# Mutating a minibinder against a cupin domain

Our target was the Cupin type-2 domain-containing protein: MPIIDHADVSWAPAMERVRERYLVSKAQGTESLTIKEVEISPGWENRLHTHPVDVSIQVMAGAIQALVGEEVRTVRAGTTLLIPPGVPHQLINHLWTPAMLLVTYPSAELETDNLD

We started from this 77-residue minibinder: SNYVYNSEVGIYYYRDTKTFVYKDEDGPIEMTKEEIVDFIIKKAKEGDPRFKWLSKYSKKQLEAFADNLENNRIGEI

A model of the two together, with the target as the first chain:
Amino acid sequence: MPIIDHADVSWAPAMERVRERYLVSKAQGTESLTIKEVEISPGWENRLHTHPVDVSIQVMAGAIQALVGEEVRTVRAGTTLLIPPGVPHQLINHLWTPAMLLVTYPSAELETDNLD
Amino acid sequence: SNYVYNSEVGIYYYRDTKTFVYKDEDGPIEMTKEEIVDFIIKKAKEGDPRFKWLSKYSKKQLEAFADNLENNRIGEI
């Protein structure tokens, strides 16, 4: 039974303005679940895209704009986004502070289809 | 697929050879995990535009970045 102390999990860059750390992944002995923390610094947005699985995004600190399906909302700490399979979405941080997210999906790898 | 690719830095990881590869004008440079971390640090210190944003990360964080490539975790969120 793995017990993951977050103090032992290093942050790593994912891309410019984005760092992440994997709390639950293949490295902790599972292929059926991933949980990662993501920090998004101001001035970042990703491409409009879909995934073939559910993705849960909890906002743990700060705020972020989310386009999910046809709805655009600013979401703050204390909010969870559920993104069902095939639903287009995009995350944007055009604010002044980092957004801290907890991202969960039911697979070892997250397939991404960019819609541009 | 036989490899993972991070387009932000132009680094491949090949599973069969367990090597990191950076392709530049003079051809591919094959590296171990330890070598790719030192390579990134060097490129960032030289101010290479593709790597300079990584200069703020510690060696331990860059080791975790390489681990993520090795574990087939492509940096999408």

Every structure and every verdict on binding here came from computation, not from experiment.

## Y to M at position 57

We began with Y to M at position 57, where a binder loop rested on the target's P13. By the model, the variant was less likely to bind, so we kept the starting sequence. Methionine still reached P13, but a flat aromatic ring probably suited the proline better.

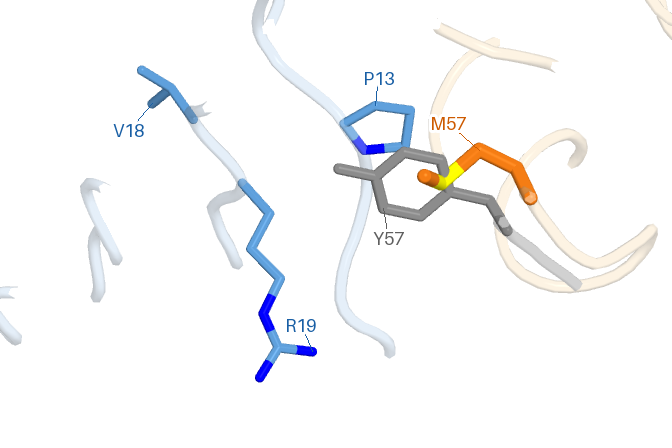
Y to M at position 57, with the old side chain gray, the new one orange, and target P13, V18 and R19 blue. Here and below, any dashes link polar atoms that lie close in one sampled model; the text goes by what most predictions agree on, which may be fewer bonds.

## A to F at position 64

Next came A to F at position 64, in the binder's second helix, where alanine grazed target S10, W11 and A12. The model rated binding far less likely. It could not place the binder reliably, perhaps because the ring had no room.

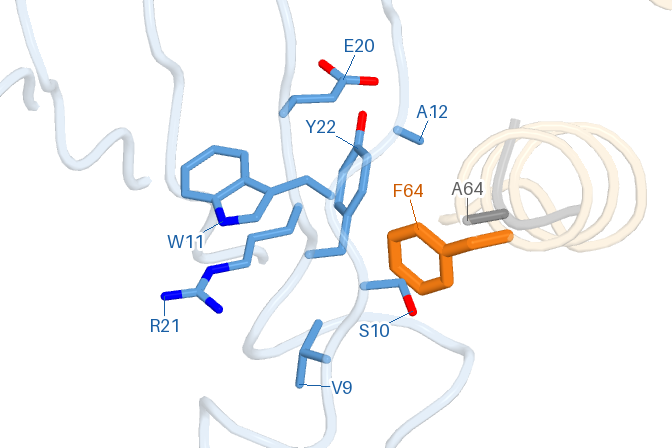
A to F at position 64, overlaid on the earlier pose near target S10, W11 and A12.

## Q to E at position 61

On the same helix, Q to E at position 61 changed a residue lying against target W11. This variant was more likely to bind, by the model, and became the parent sequence, the base for further mutations. Glutamate kept the W11 contact. Its charge may have helped, though the contacts did not show how.

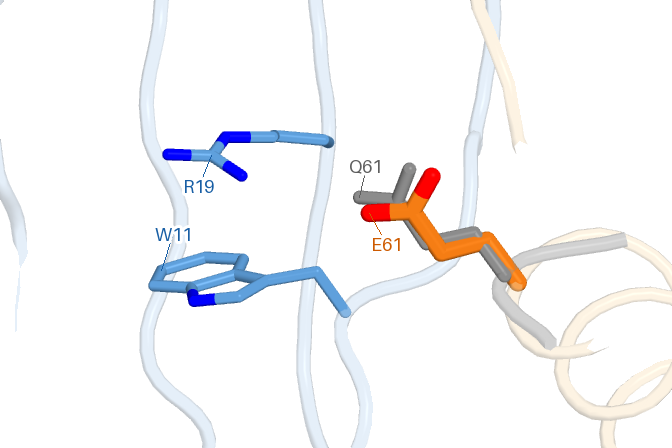
Q to E at position 61, beside target W11 and R19.

## W to H at position 53

W to H at position 53 replaced a loop tryptophan that spanned target P13, M15 and E16. The predicted chance of binding fell sharply. No dependable pose emerged, and histidine was plausibly too small and polar to cover that patch.

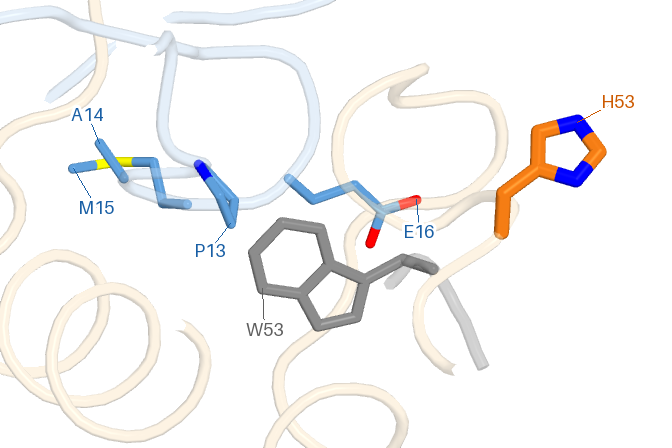
W to H at position 53, overlaid on the earlier pose near target P13, M15 and E16.

## E to N at position 76

In the binder's tail, we tried E to N at position 76. Glutamate had touched target L110 and hydrogen-bonded through its backbone to target K36. Binding became far less likely in the model. The binder sat differently, with asparagine against target R47 and hydrogen-bonded to target N114, contacts that apparently did not make up for the old arrangement.

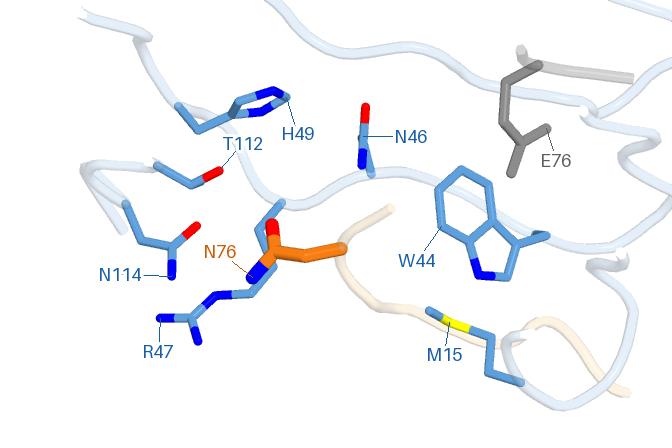
E to N at position 76, with the old binder overlaid on the new pose near target R47 and N114.

## L to Q at position 62

L to Q at position 62 altered a helix residue that only brushed target P13. The model judged this variant far less likely to bind. Glutamine found no lasting partner, the pose shifted, and the binder lost packing against target W11 and Y22. Leucine may have been bracing the helix.

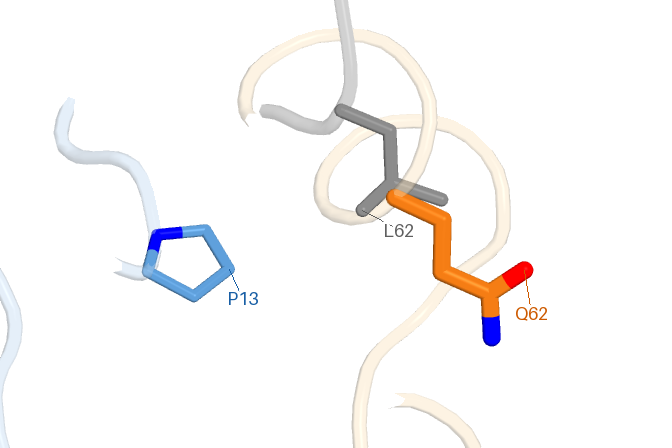
L to Q at position 62, beside target P13.

## W to K at position 53

W to K at position 53 put a charge where tryptophan had covered target P13, M15 and E16. The modelled likelihood of binding dropped steeply. Lysine merely skimmed E16, so an opposite charge seemed a poor substitute for broad nonpolar contact.

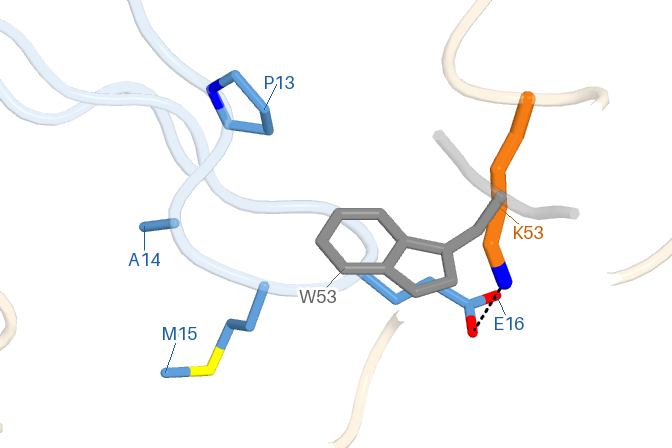
W to K at position 53, beside target P13, M15 and E16.

## W to M at position 53

W to M at position 53 offered those same three target residues a flexible, nonpolar chain. The variant came out less likely to bind, by the model. Methionine held only target M15. It cost less than histidine or lysine had, suggesting that both greasiness and breadth mattered.

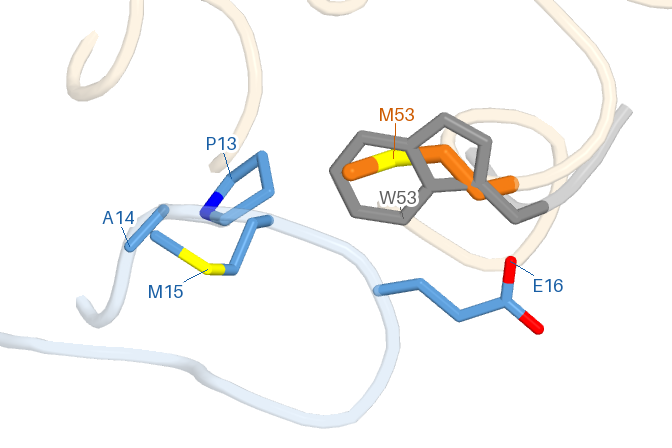
W to M at position 53, beside target P13, M15 and E16.

## E to L at position 8 and N to E at position 68

This round paired E to L at position 8, in a loop touching target M15, with N to E at position 68, on the helix against target Y22. Together they made predicted binding far less likely. With no trustworthy pose, we could not divide the blame.

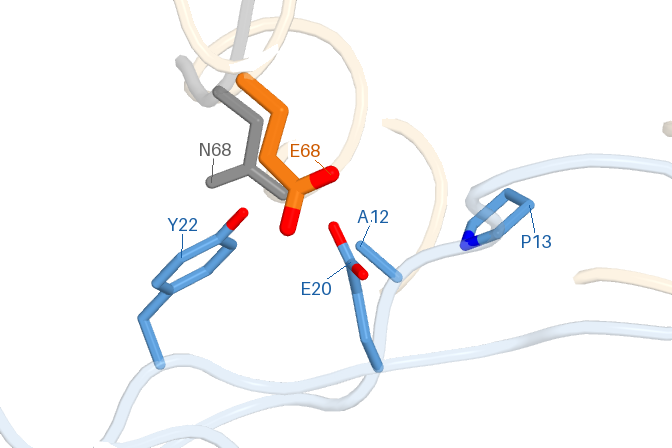
N to E at position 68, near target E20 and Y22.

## Y to Q at position 57

With Y to Q at position 57, an amide replaced the ring on target P13. The model considered binding less likely. Glutamine still touched P13, as methionine had, which again pointed to the value of the ring itself.

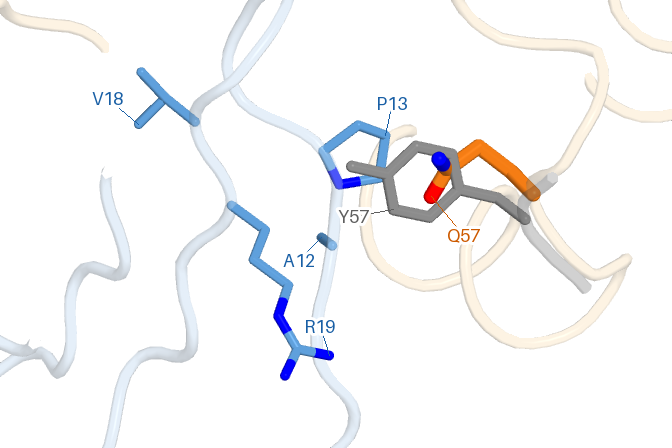
Y to Q at position 57, beside target P13 and R19.

## R to P at position 73

R to P at position 73 removed a loop arginine that leaned on target Y22 and hydrogen-bonded to target S25. The computed chance of binding went down. Proline kept neither contact, and its rigid backbone may also have redirected the tail.

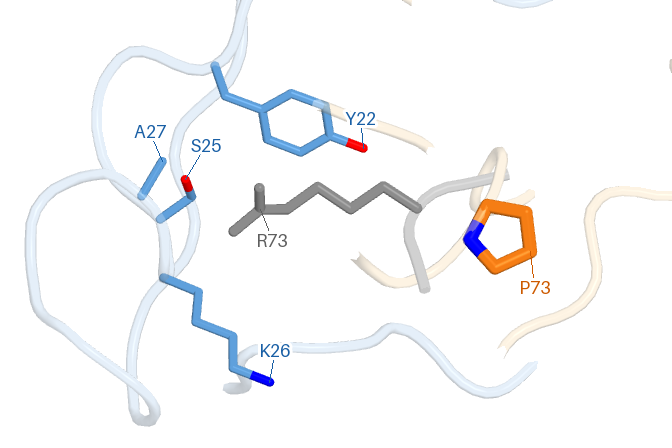
R to P at position 73, near target Y22 and S25.

## N to D at position 68

N to D at position 68 put a charge on the helix residue touching target Y22. By the model, this left the binder less likely to bind. Aspartate still met Y22 but sat close to target E20, so repulsion was a likely cause.

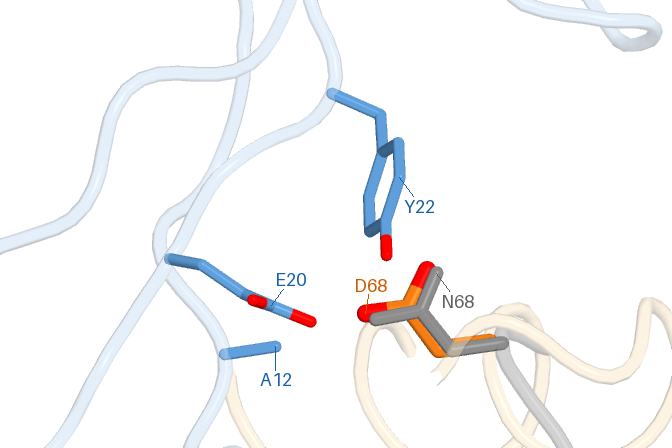
N to D at position 68, beside target E20 and Y22.

## F to R at position 65

Then came F to R at position 65, where the helix pressed a ring against target P13. Binding was far less likely, the model said. It settled on no reliable pose, presumably because a charged group fitted this nonpolar cluster badly.

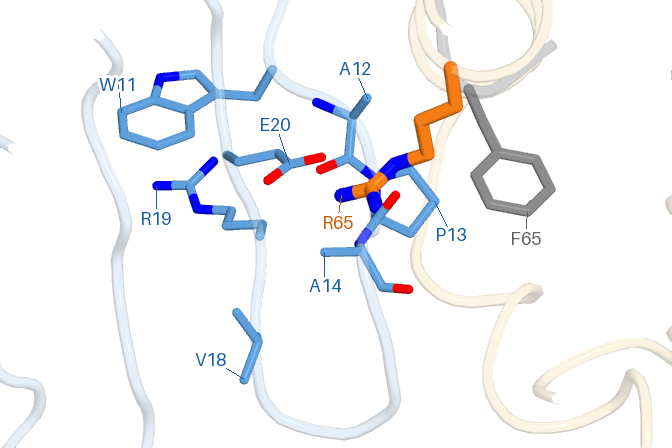
F to R at position 65, overlaid on the earlier pose near target A12, P13 and A14.

## K to S at position 60

K to S at position 60 shortened a helix residue in faint contact with target S10. The model ranked the variant less likely to bind. Serine made no consistent contact with the target, though so small a loss hardly explained the result.

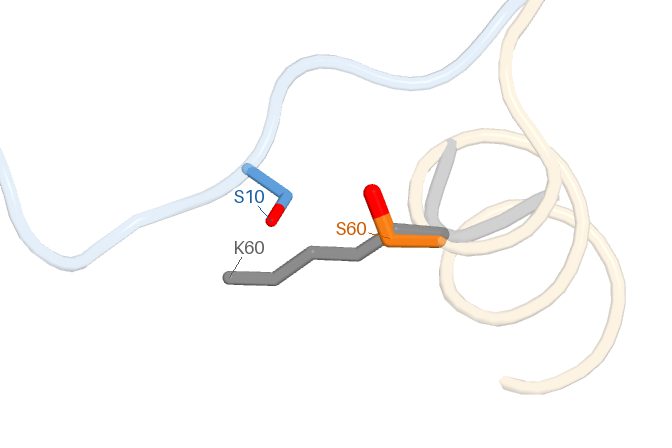
K to S at position 60, near target S10.

## Y to M at position 57, alongside E61

We revisited Y to M at position 57, over target P13, now with E61 in the parent sequence. This time the variant was far less likely to bind, by the model. Methionine again reached P13, but binder E61 slipped off target W11, which may have added to the cost.

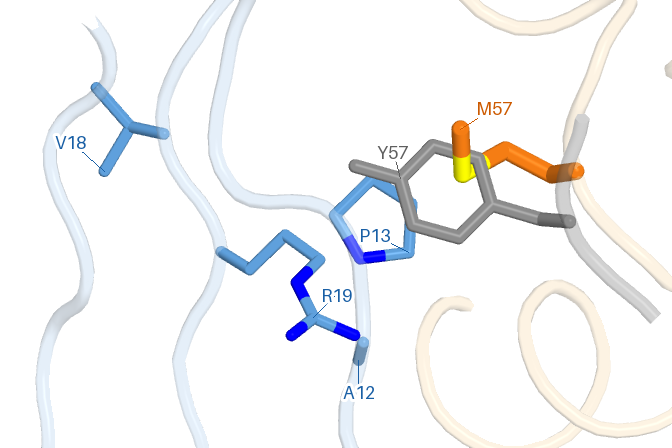
Y to M at position 57, beside target A12, P13, V18 and R19.

## E to Q at position 76

E to Q at position 76 neutralized the tail residue that contacted target K36 and L110. Predicted binding became much less likely, and the binder's placement was uncertain. Since both amides had fared badly, the negative charge probably mattered, although a backbone hydrogen bond would not itself require it.

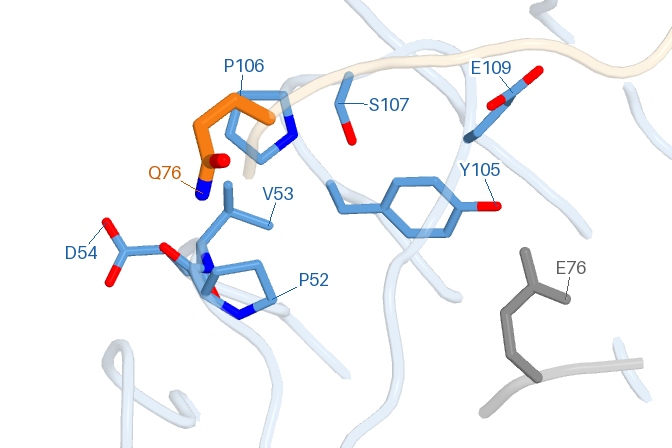
E to Q at position 76, overlaid on the earlier pose, with target P52, D54, Y105 and E109.

## N to G at position 72 and I to S at position 74

Here we combined N to G at position 72 with I to S at position 74, both in the loop after the second helix. Asparagine had touched and hydrogen-bonded to target E109, while isoleucine had no regular target partner. The model found the pair more likely to bind, and both joined the parent sequence.

Glycine only grazed E109, serine stayed clear of the target, and binder Y57 gained contact with target R19. A freer turn or less exposed grease might have helped, but neither mutation was tested alone.

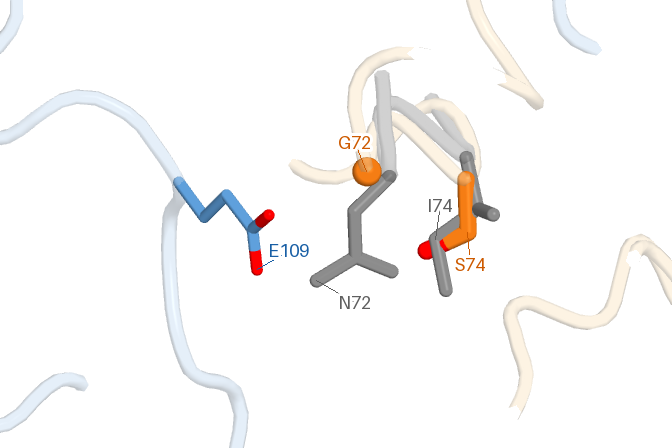
N to G at position 72 and I to S at position 74, with target E109.

## R to I at position 50 and W to H at position 53

R to I at position 50 changed a loop residue with no persistent target contact, while W to H at position 53 changed the one covering target P13, M15 and E16. The result was far less likely to bind, by the model, and had no convincing pose. Histidine alone had been very costly earlier, so we learned little about isoleucine.

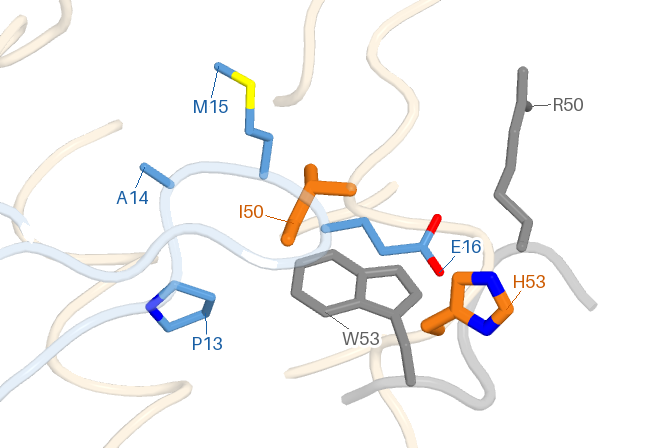
R to I at position 50 and W to H at position 53, with target P13, M15 and E16.

## R to H at position 73

R to H at position 73 put a small ring where arginine had met target Y22 and S25. The modelled chance of binding rose, and this became the parent sequence. Histidine stayed against Y22 without the S25 hydrogen bond, and binder E8 gained a hydrogen bond to the backbone of target E16. Set beside the proline result, this suggested that Y22 was the more valuable partner.

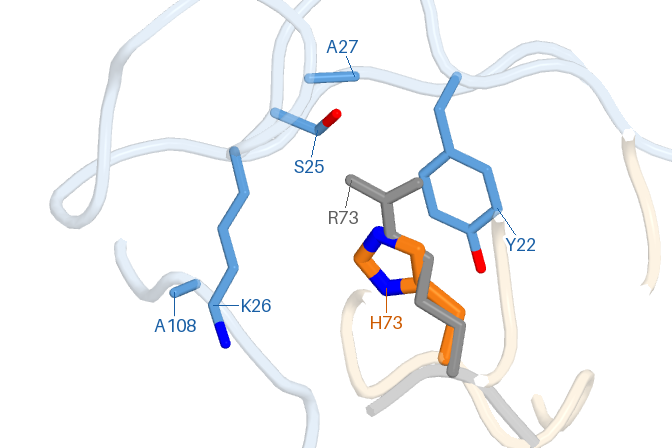
R to H at position 73, beside target Y22, S25 and K26.

## The mutations at positions 61, 72, 73 and 74 together

The best design carried Q to E at position 61, N to G at position 72, R to H at position 73 and I to S at position 74. By the model, it was far more likely to bind than the start, and its interface was predicted with confidence.

Its sequence was: SNYVYNSEVGIYYYRDTKTFVYKDEDGPIEMTKEEIVDFIIKKAKEGDPRFKWLSKYSKKELEAFADNLENGHSGEI

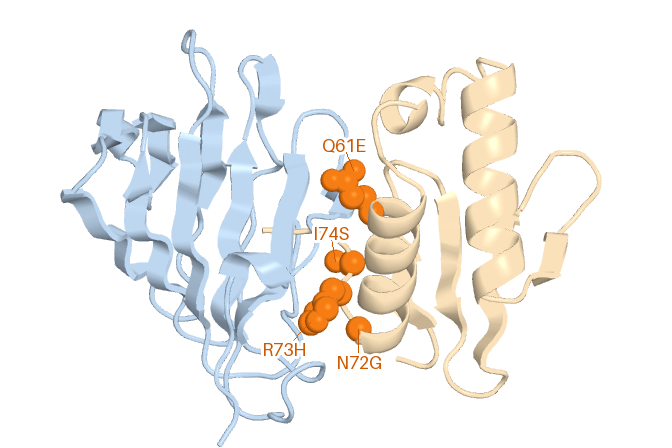
The whole final complex, with the target pale blue, the binder pale orange and the mutated side chains as orange spheres.

So what did this target want? The predictions favored a nonpolar cluster around target P13, with aromatic binder residues W53, Y57 and F65 supported by L54 and L62. They preferred glutamate at binder position 61, against target W11, and uncharged N68 with the ring of H73 against target Y22. In the binder's tail, they favored acidic E76, while I77, which we never varied, lay against target V38, I40 and W44. Binder G72 and S74 were favored as a pair.

The predictions argued against trading the cluster's residues for smaller or more polar ones, adding bulk at binder position 64, placing an acid near target E20, and neutralizing binder E76. They also disfavored serine at binder position 60 and proline at position 73.